# Antibody Fv edits against a Pseudomonas J517_1871 family lipoprotein

## Target surface and starting design

The binder, an antibody Fv, covered a patch of strands and adjoining loops on a J517_1871 family lipoprotein from Pseudomonas. This surface combined small residues and accessible backbone with aromatic side chains and a glutamate. All structures and binding outcomes described here were computed rather than measured.

Target sequence: MRAIALFIAAATLAGCTMPFDDLRNNDFVSVQPQPAPSDIAGVWTGSAGPYLMTLIINSDGTGSHCYTWGESNVLERLKFDGNQVRIQDGSRLKVYRSGYQLIGQAPYTGSQPINFVQDSNLANASVYCAKNL

Starting design: VH: DVQLQESGPSLVKPSQTLSLTCSVTGDFYFLSLWSWIRKFPGNRLEYMGYVDNKGKTKYNPSLKSRISITRDTSKNQYYLDLNSVTTEDTATYYCANDASPYWGQGTLVTVSA VL: DIVLTQSPATLSVTPGNSVSLSCRASQSVDKFLHWYQQKSHESPRLLIKAASMLESGIPSRFSGSGSGTDFTLSINSVETEDFGMYFCQQLYKKISTFGGGTKLEIK

A model of the two together, with the target as the first chain:
């Protein structure tokens, strides 16, 4: 018999946190979109160094996550689950308003938040994202 | 916030290897690139290269055979090695996190006989 | 290499007046351009990211505009603490490049 998954669970836990471990257990398909509050819904663009990211969060909780890193472009679906944006690749951002900004916080220890501004006309988005959203 | 601090020698002789350490403290972006940047006399800045969170590197082609950037995640440190230095490598060296960029204080390295 | 040309090299201004600094790229960098301020003996300080997005904690008198090859940093009503060097950086390529800088000095 083959196909038995490895369960080396406990030995890797003591003081060793691997970034993006939740991406290995991607449950995006099973996520049920929840209505997004009016101050969360919208079109949001934020910069994190070389990454320029745009979120479209529809009021029904569906949407798009687009980003550009240099010449690399990614367009994926997102779902709002009530407090997190769940991204098709399995990544997650907790989102909340702070003044005129939407703050996206990754669930990893030590991560810095991403600050998004309203961008309904996609004027701040990368060329790729402005064209393909 | 992330904080970065360069350390290493301030004087290196020609033909030797320049080795610097960047010590990292505080919070950081999960998409971080850990880079080295240098500022020459006369204010010209040069991006030297980076190492990512998975240990992958990319180097400025002008330095590609001389440069190595490595990371020790257990010490929250990353390193620059620049081989076969000349007086033209005299510069202030910065380590930086590219994501929301935070720069170290910079360390002046003089290459002189 | 993508060359960034900053102009003018030096800009003398009386506090209270407004100024604009130029950064021109040799090829399109989309919106992947940062603006920094650097004062003597300090690390560069990010002002504007992605051409026009003001960094948190930076005064609103700073603004950025442009896309592609032509970019502008504007300072509305310059204050005495604004004097120093200003650099642009492109991040369109994974190995980025910097402009030569503009020195903003008191007139």
């Amino acid at each position: 018999m083959r196909a038995i998954a490895l369960f080396i669970a406990a030995a890797t836990l003591a003081g060793c946190t691997m970034p993006f471990d939740d991406l290995r257990n991607n449950d995006f398909v099973s996520v049920q979109p929840q209505p997004a509050p009016s101050d969360i819904a919208g079109v949001w663009t934020g910069s994190a160094g070389p990454y320029l990211m745009t979120l479209i969060i529809n009021s029904d909780g569906t949407g798009s996550h687009c980003y550009t890193w240099g010449e690399s472009n990614v367009l994926e679906r997102l779902k709002f689950d009530g407090n997190q944006v769940r991204i098709q690749d399995g990544s997650r951002l907790k989102v909340y308003r702070s003044g005129y900004q939407l703050i996206g916080q990754a669930p990893y220890t030590g991560s810095q938040p991403i600050n998004f501004v309203q961008d309904s006309n996609l004027a701040n988005a990368s060329v790729y994202c402005a064209k393909n959203l | 916030d992330v904080q970065l601090q360069e350390s290493g020698p301030s004087l290196v002789k020609p033909s030797q290897t320049l080795s610097l350490t960047c010590s990292v403290t505080g919070d950081f972006y999960f998409l971080s690139l850990w880079s080295w940047i240098r500022k020459f006399p006369g204010n010209r800045l040069e991006y030297m290269g980076y190492v990512d969170n998975k240990g992958k590197t990319k180097y400025n082609p002008s330095l590609k055979s001389r440069i190595s950037i490595t990371r020790d995640t257990s010490k929250n440190q990353y390193y620059l090695d620049l081989n076969s230095v000349t007086t033209e490598d005299t510069a202030t060296y910065y380590c930086a996190n590219d994501a929301s960029p935070y720069w170290g204080q910079g360390t002046l390295v003089t290459v002189s006989a | 290499d993508i060359v960034l040309t900053q102009s003018p090299a030096t800009l003398s201004v009386t506090p209270g007046n407004s100024v604009s600094l130029s950064c021109r790229a040799s090829q399109s960098v989309d919106k992947f351009l940062h603006w920094y301020q650097q004062k003597s003996h300090e690390s560069p300080r990010l002002l504007i990211k992605a051409a026009s997005m003001l960094e948190s904690g930076i005064p609103s008198r700073f603004s950025g505009s442009g896309s592609g090859t032509d970019f502008t940093l504007s300072i509305n009503s310059v204050e005495t603490e604004d004097f120093g060097m200003y650099f642009c950086q492109q991040l369109y390529k994974k190995i980025s490049t910097f402009g030569g800088g503009t020195k903003l000095e008191i007139k």

Residues are numbered sequentially along each chain, and those of the binder are marked heavy or light. At the start, light D30, K31 and S52 formed hydrogen bonds with the target segment from A123 to V127. Light F32 lay against target L52 and T68, and light K93 formed a salt bridge with target E71. CDR-H1 supplied most of the heavy chain's contacts, including those with target W69, Y108, G110 and Q112.

## Heavy L33F

Heavy L33F was expected to lower affinity relative to the starting design. The CDR-H1 leucine had rested against target W69, whereas the candidate could not be placed reliably. A rigid ring may have been too bulky beside the tryptophan.

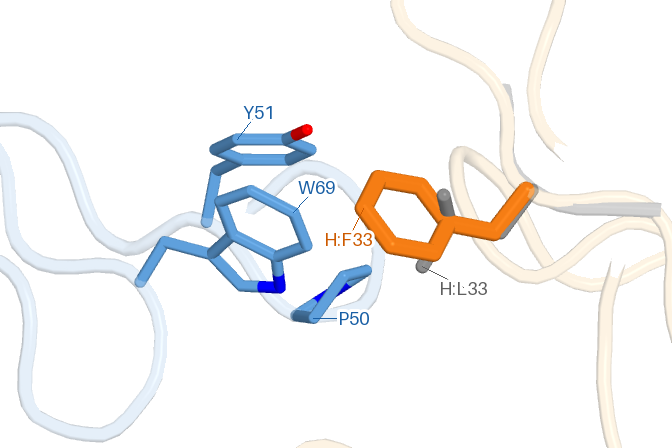
Heavy L33F laid onto the earlier pose, with the old side chain gray, the new one orange and target P50, Y51 and W69 blue. These views use one predicted model apiece and draw its polar contacts as dashes; the text goes by what most predictions agree on, which may be fewer bonds.

## Heavy N53H + heavy G55D + light M53F

With heavy N53H + heavy G55D + light M53F, the predicted hold on the target tightened greatly. In CDR-L2, the methionine had only grazed target T45, G46, S47, L52 and V117. The phenylalanine packed against target T45, G46, S47, L52 and N124, plausibly because small strand residues left room for a flat ring. As the pose shifted, light F32 reached target W69 and heavy L31 left target Y51.

Neither edited CDR-H2 position made steady contact before or after, but the edits were not tested separately. All three were carried forward.

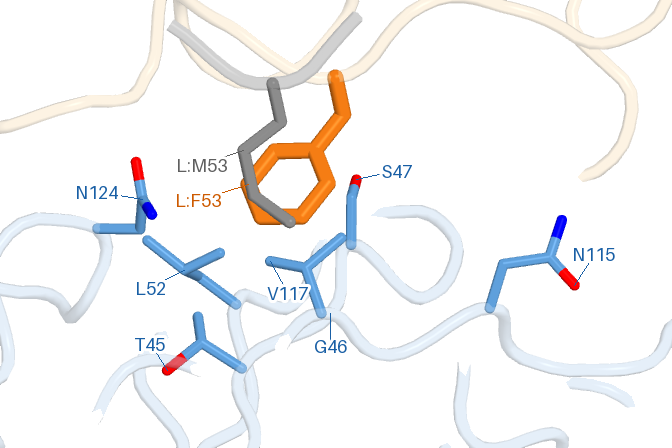
Light M53F with target T45, G46, S47, L52, V117 and N124.

## Heavy S100K + light K31R + light F53S

This candidate was predicted to bind far less tightly than the best design so far. It adopted a different pose, in which none of the new residues steadily touched the target. The packing of light F53 was lost, as were the hydrogen bonds from light K31 in CDR-L1 to the backbone of target A123 and A125. These losses probably outweighed that of heavy S100 in CDR-H3, which had only brushed target Q112.

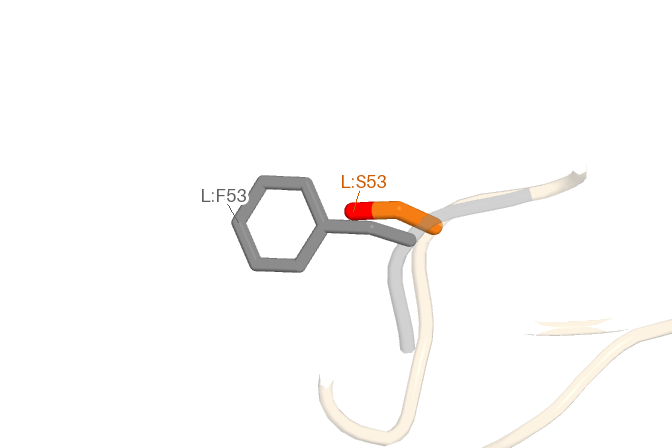
Light F53S, with the old binder laid onto the new pose.

## Heavy F28W + light Y92K

Modelled binding with heavy F28W + light Y92K worsened sharply. In CDR-H1, the phenylalanine had packed against target A10, while the larger tryptophan merely skimmed target Y108 and G110. In CDR-L3, the tyrosine had covered target G70 and E71. Lysine kept to G70 and hydrogen-bonded to its backbone, but formed no salt bridge with E71 despite their opposite charges. Light F32 also lost target W69.

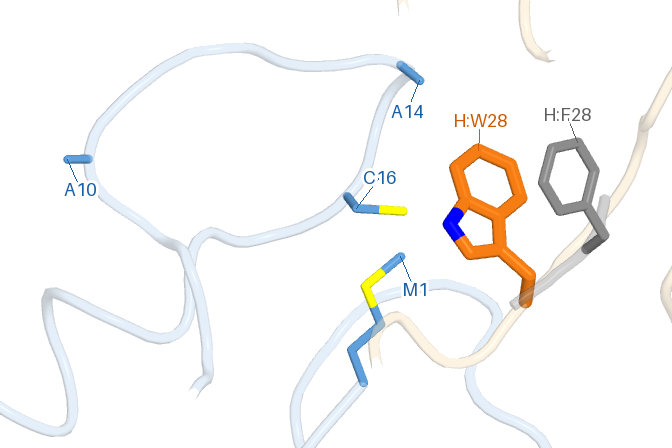
Heavy F28W with target M1, A10, A14 and C16.

## Heavy Y29F + light F53Y

The heavy Y29F + light F53Y candidate was computed to bind much worse. Heavy Y29 in CDR-H1 had contacted target F7, and light F53 had covered the strand surface around target G46. No reliable pose remained. A hydroxyl added at light 53 could be costly to bury without a partner, although the hydroxyl removed from heavy 29 may also have mattered.

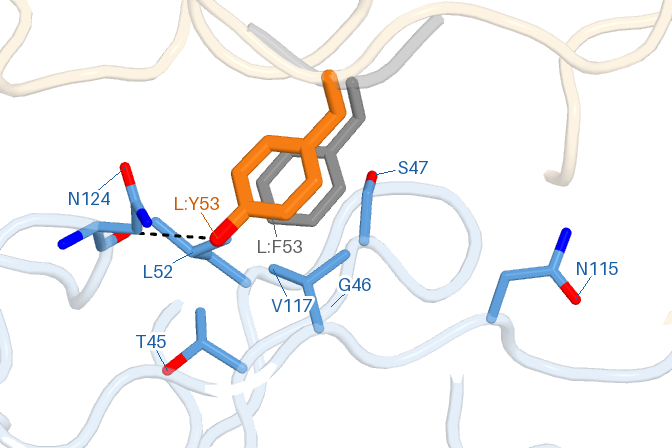
Light F53Y with target T45, G46, S47, L52, N115 and N124.

## Heavy F30I + light D30Y

Heavy F30I + light D30Y was expected to lower affinity substantially. Heavy F30 in CDR-H1 had touched target P19. Light D30 in CDR-L1 had fitted against target S126 and V127 and hydrogen-bonded to the V127 backbone. The candidate had no dependable pose. Aspartate is well suited to accepting a backbone hydrogen bond at the start of a helix, a role that tyrosine probably could not fill.

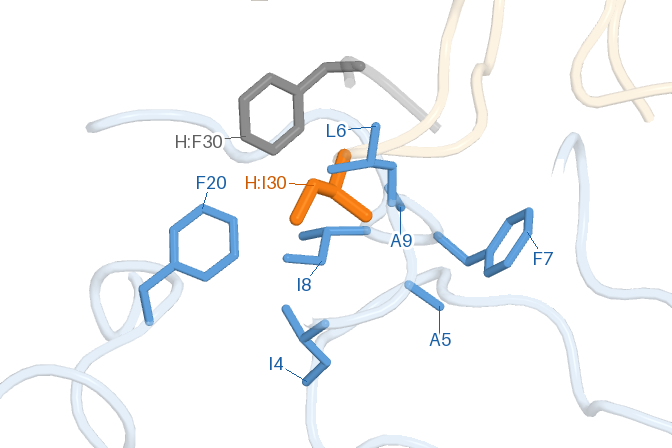
Heavy F30I laid onto the earlier pose, with target I4 through A9 and F20.

## Light F53M + light L54R

With light F53M + light L54R, the modelled hold loosened greatly. The restored methionine retained only target G46 from the ring's broad footprint, and light F32 lost target W69. Neighbouring light 54 made no steady contact as either residue. New heavy-chain contacts with target G110 and Q112 did not compensate. The result supported a need for the ring, though an indirect effect of the arginine could not be excluded.

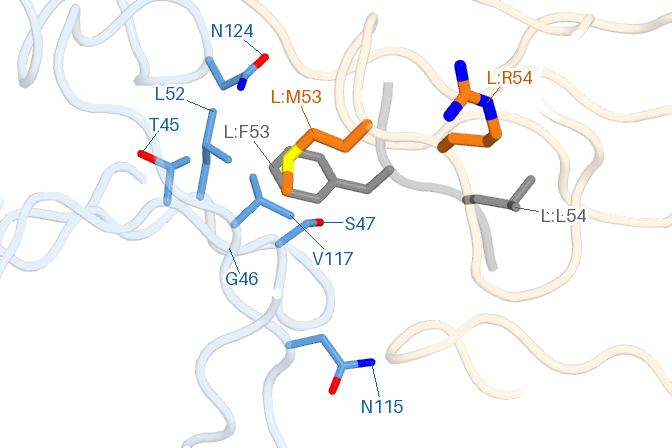
Light F53M + light L54R with target T45, G46, S47, L52 and N124.

## Heavy L31F + heavy A99G

This candidate was predicted to bind more tightly than the best design so far, and both edits were kept. Local contacts did not explain the gain. In CDR-H1, the leucine had grazed target L6 and I8, and the phenylalanine found no steady partner. Heavy 99 in CDR-H3 only brushed target G49 before and after. In the shifted pose, light S56 gained a hydrogen bond to target N115, while light F32 left target W69.

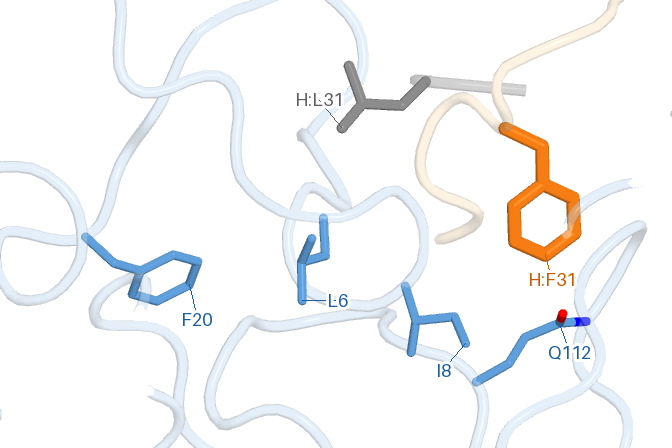
Heavy L31F with target L6, I8, F20 and Q112.

## Heavy F30N

Predicted binding with heavy F30N improved, and the edit was carried forward. Neither residue made steady contact, but the rest of CDR-H1 engaged differently. Heavy Y29 and F31 packed against target F20, and heavy Y29 formed a backbone-to-backbone hydrogen bond with target G110, while light K31 lost its packing against target N124. Replacing an unused hydrophobic ring with a small polar group may have let the loop settle more favorably.

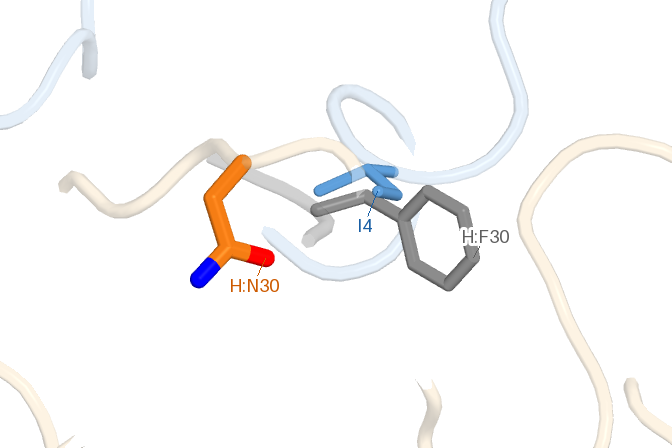
Heavy F30N with target I4, the old binder laid onto the new pose.

## Heavy G26T + heavy D27G

The heavy G26T + heavy D27G candidate was computed to bind far worse. Heavy 26 had no steady contact either way, and heavy 27 lost only a faint touch on target G110 and Q112. Further along CDR-H1, however, heavy F28 left target Q112 and heavy Y29 left target F20 and G110. Moving a glycine changes where a backbone can bend, which may have reshaped the loop.

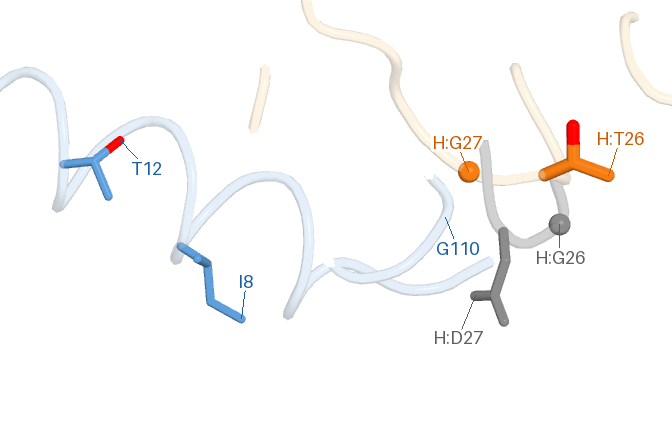
Heavy G26T + heavy D27G with target I8, T12 and G110.

## Heavy Y29H

Heavy Y29H was expected to reduce affinity greatly. The tyrosine had packed against target F20, Y108 and G110 and shared a backbone hydrogen bond with G110. Histidine retained only target Y108, and heavy F28, F31 and S32 lost contacts too. The smaller, more polar ring apparently could not hold CDR-H1 in the same position.

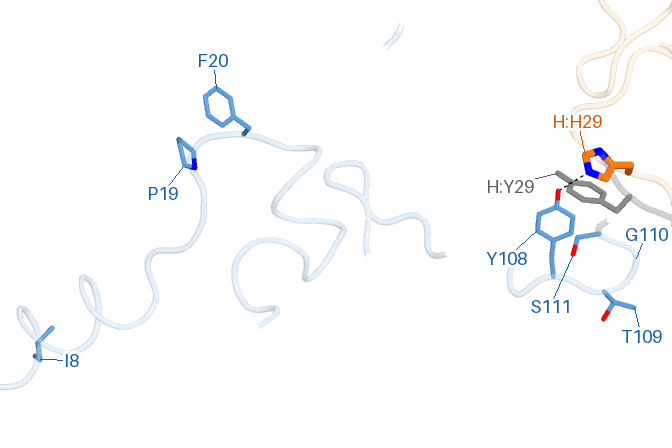
Heavy Y29H with target F20, Y108, T109 and G110.

## Heavy Y29R + heavy W34F + light K93I

With heavy Y29R + heavy W34F + light K93I, the predicted hold loosened. Of the tyrosine's contacts, arginine kept only the packing against target G110. Heavy 34 in CDR-H1 made no steady contact in either form. In CDR-L3, isoleucine touched target G70 and E71 but could not replace the lysine's salt bridge to E71. The lost aromatic packing and the lost charge pair were both plausible causes.

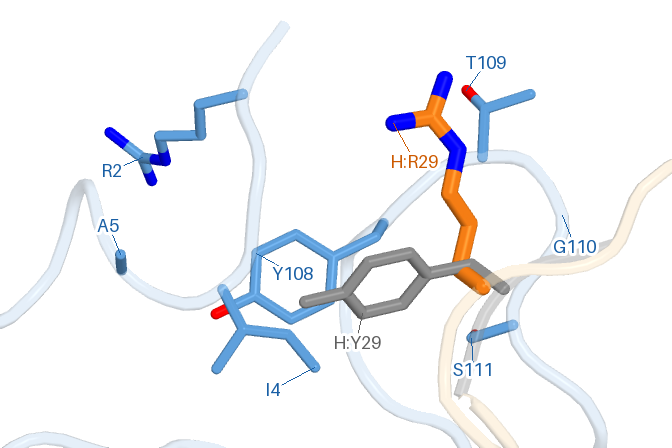
Heavy Y29R with target Y108, T109, G110 and S111.

## Light K31R + light F53Y

This candidate was modelled to bind far less tightly than the best design so far, and it could not be positioned with confidence. Light K31 had lain against target L52 and hydrogen-bonded to the backbone of target A123 and A125, a geometry that arginine's broader tip may not have matched. Light F53 had covered the adjacent strands. Tyrosine there again coincided with an unreliable pose, though again alongside another edit.

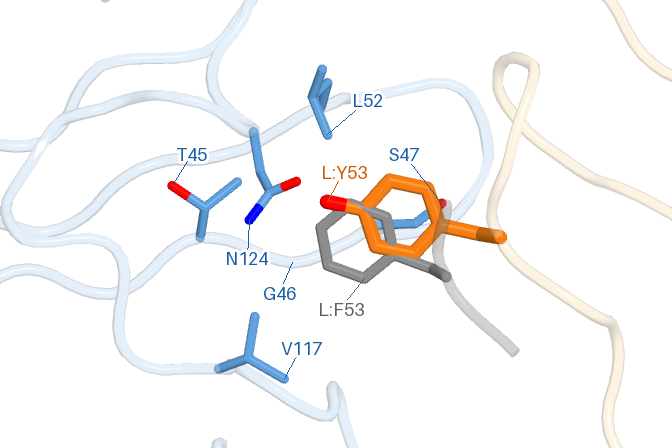
Light F53Y with target T45, G46, S47, L52, V117 and N124.

## Heavy G99L + light Y92F

Computed binding with heavy G99L + light Y92F worsened sharply. The leucine formed a backbone hydrogen bond with target G49, which glycine had only brushed, but the packing of light 92 against target G70 and E71 faded. Heavy Y29 also lost target F20 and its bond to target G110. Added bulk in CDR-H3 may have displaced the binder at a cost that new contacts did not repay.

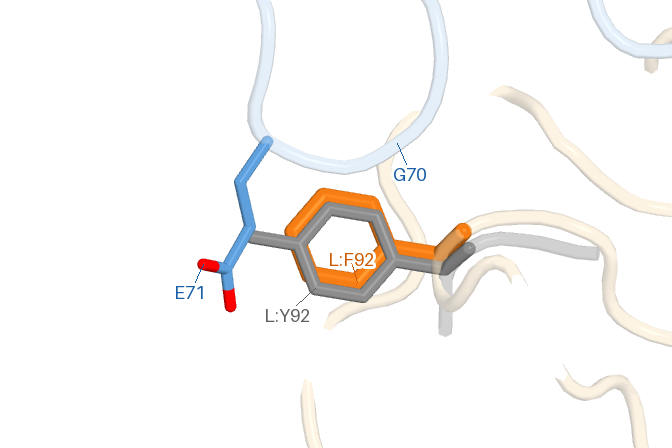
Light Y92F with target G70 and E71.

## Heavy S32D + heavy K54S

The heavy S32D + heavy K54S candidate was predicted to bind much worse. The CDR-H1 serine had sat against target P50, and the CDR-H2 lysine had grazed target M1 and A3. Neither replacement made steady contact, and heavy Y29 and F31 left target F20. A carboxylate was probably a poor neighbour for the nonpolar proline ring.

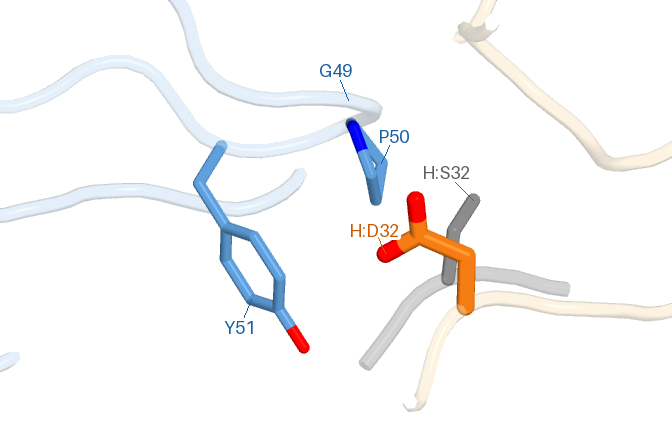
Heavy S32D with target G49, P50 and Y51.

## Light L91Y + light Y92F

Light L91Y + light Y92F was expected to raise affinity, and both CDR-L3 edits were kept. Where leucine had made no steady contact, light Y91 packed against target P50 and formed a backbone hydrogen bond with target W69. Light F92 preserved the packing against target G70 and E71. Heavy D98 reached target P50 and light F32 regained target W69, while CDR-H1 gave up contacts with target F20 and Q112.

Aromatic rings stack well on proline, making light Y91 a plausible contributor, although it was not tested alone. The result also suggested that heavy G99L had been the more disruptive edit when paired with light Y92F.

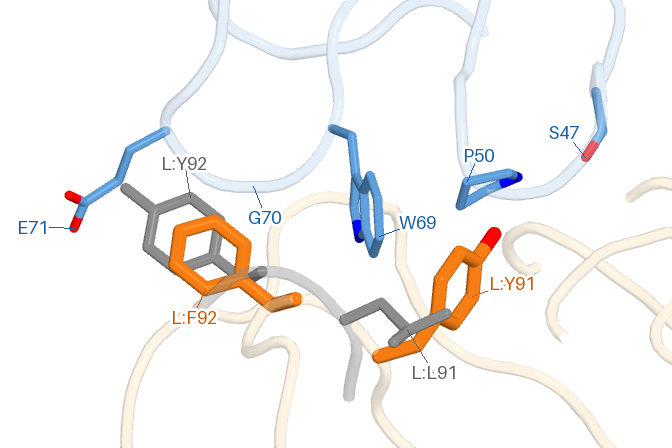
Light L91Y + light Y92F with target S47, P50, W69, G70 and E71.

## Heavy Y29E

With heavy Y29E, the modelled hold loosened. By this stage the tyrosine only skimmed target T109, and glutamate gained a hydrogen bond to the backbone of target Q112 in a shifted pose. The contacts therefore did not explain the loss, though partly shielding a charge from water may have cost more than the bond returned.

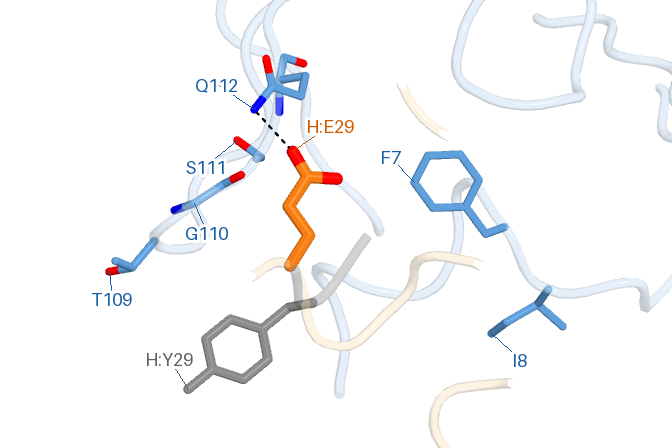
Heavy Y29E with target T109, G110, S111 and Q112.

## The resulting design and the target's preferences

The best design overall carried heavy F30N + L31F + N53H + G55D + A99G and light M53F + L91Y + Y92F. It was predicted to bind far better than the starting design, with a confidently modelled interface.

Final design: VH: DVQLQESGPSLVKPSQTLSLTCSVTGDFYNFSLWSWIRKFPGNRLEYMGYVDHKDKTKYNPSLKSRISITRDTSKNQYYLDLNSVTTEDTATYYCANDGSPYWGQGTLVTVSA VL: DIVLTQSPATLSVTPGNSVSLSCRASQSVDKFLHWYQQKSHESPRLLIKAASFLESGIPSRFSGSGSGTDFTLSINSVETEDFGMYFCQQYFKKISTFGGGTKLEIK

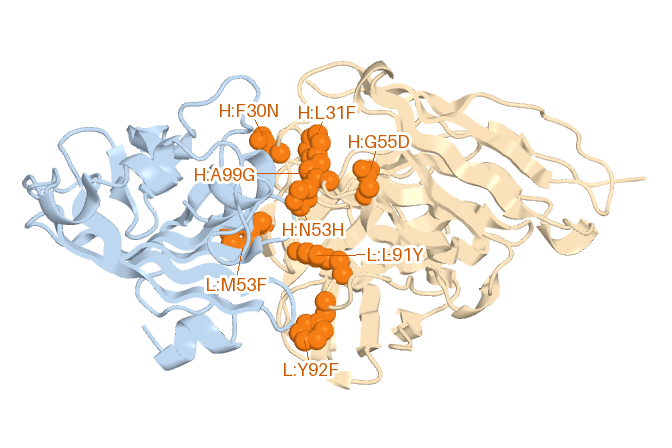
The whole final complex, with the target pale blue, the binder pale orange and the side chains that differ from the start as orange spheres.

The predictions favored an interface carried mainly by the light chain. Aromatic rings supplied much of the packing: light F53 on the strands around target G46 and L52, light F32 on target L52 and T68 to G70, light Y91 on target P50, and light F92 on target G70 and E71. Polar side chains surrounded them, with light D30 and K31 bonding to target backbone between A123 and V127, light S52 bonding to target N124, and light K93 pairing with target E71.

On the heavy chain, the predictions favored leucine at 33 against target W69, small residues at 32 and 99, and asparagine at 30, which ultimately hydrogen-bonded to target Y108. Tyrosine remained preferred at heavy 29, although CDR-H1 contacts varied too much between poses to assign it a fixed partner.

The clearest edits to avoid, each tested alone, were heavy L33F, Y29H and Y29E. Combined edits also argued against replacing light F53, D30, K31 or K93, moving the glycine at heavy 26, or adding charge at heavy 32 or bulk at heavy 99. Even the conservative pair light K31R + light F53Y was strongly disfavored, suggesting that this surface selected for side-chain shape as well as chemical class.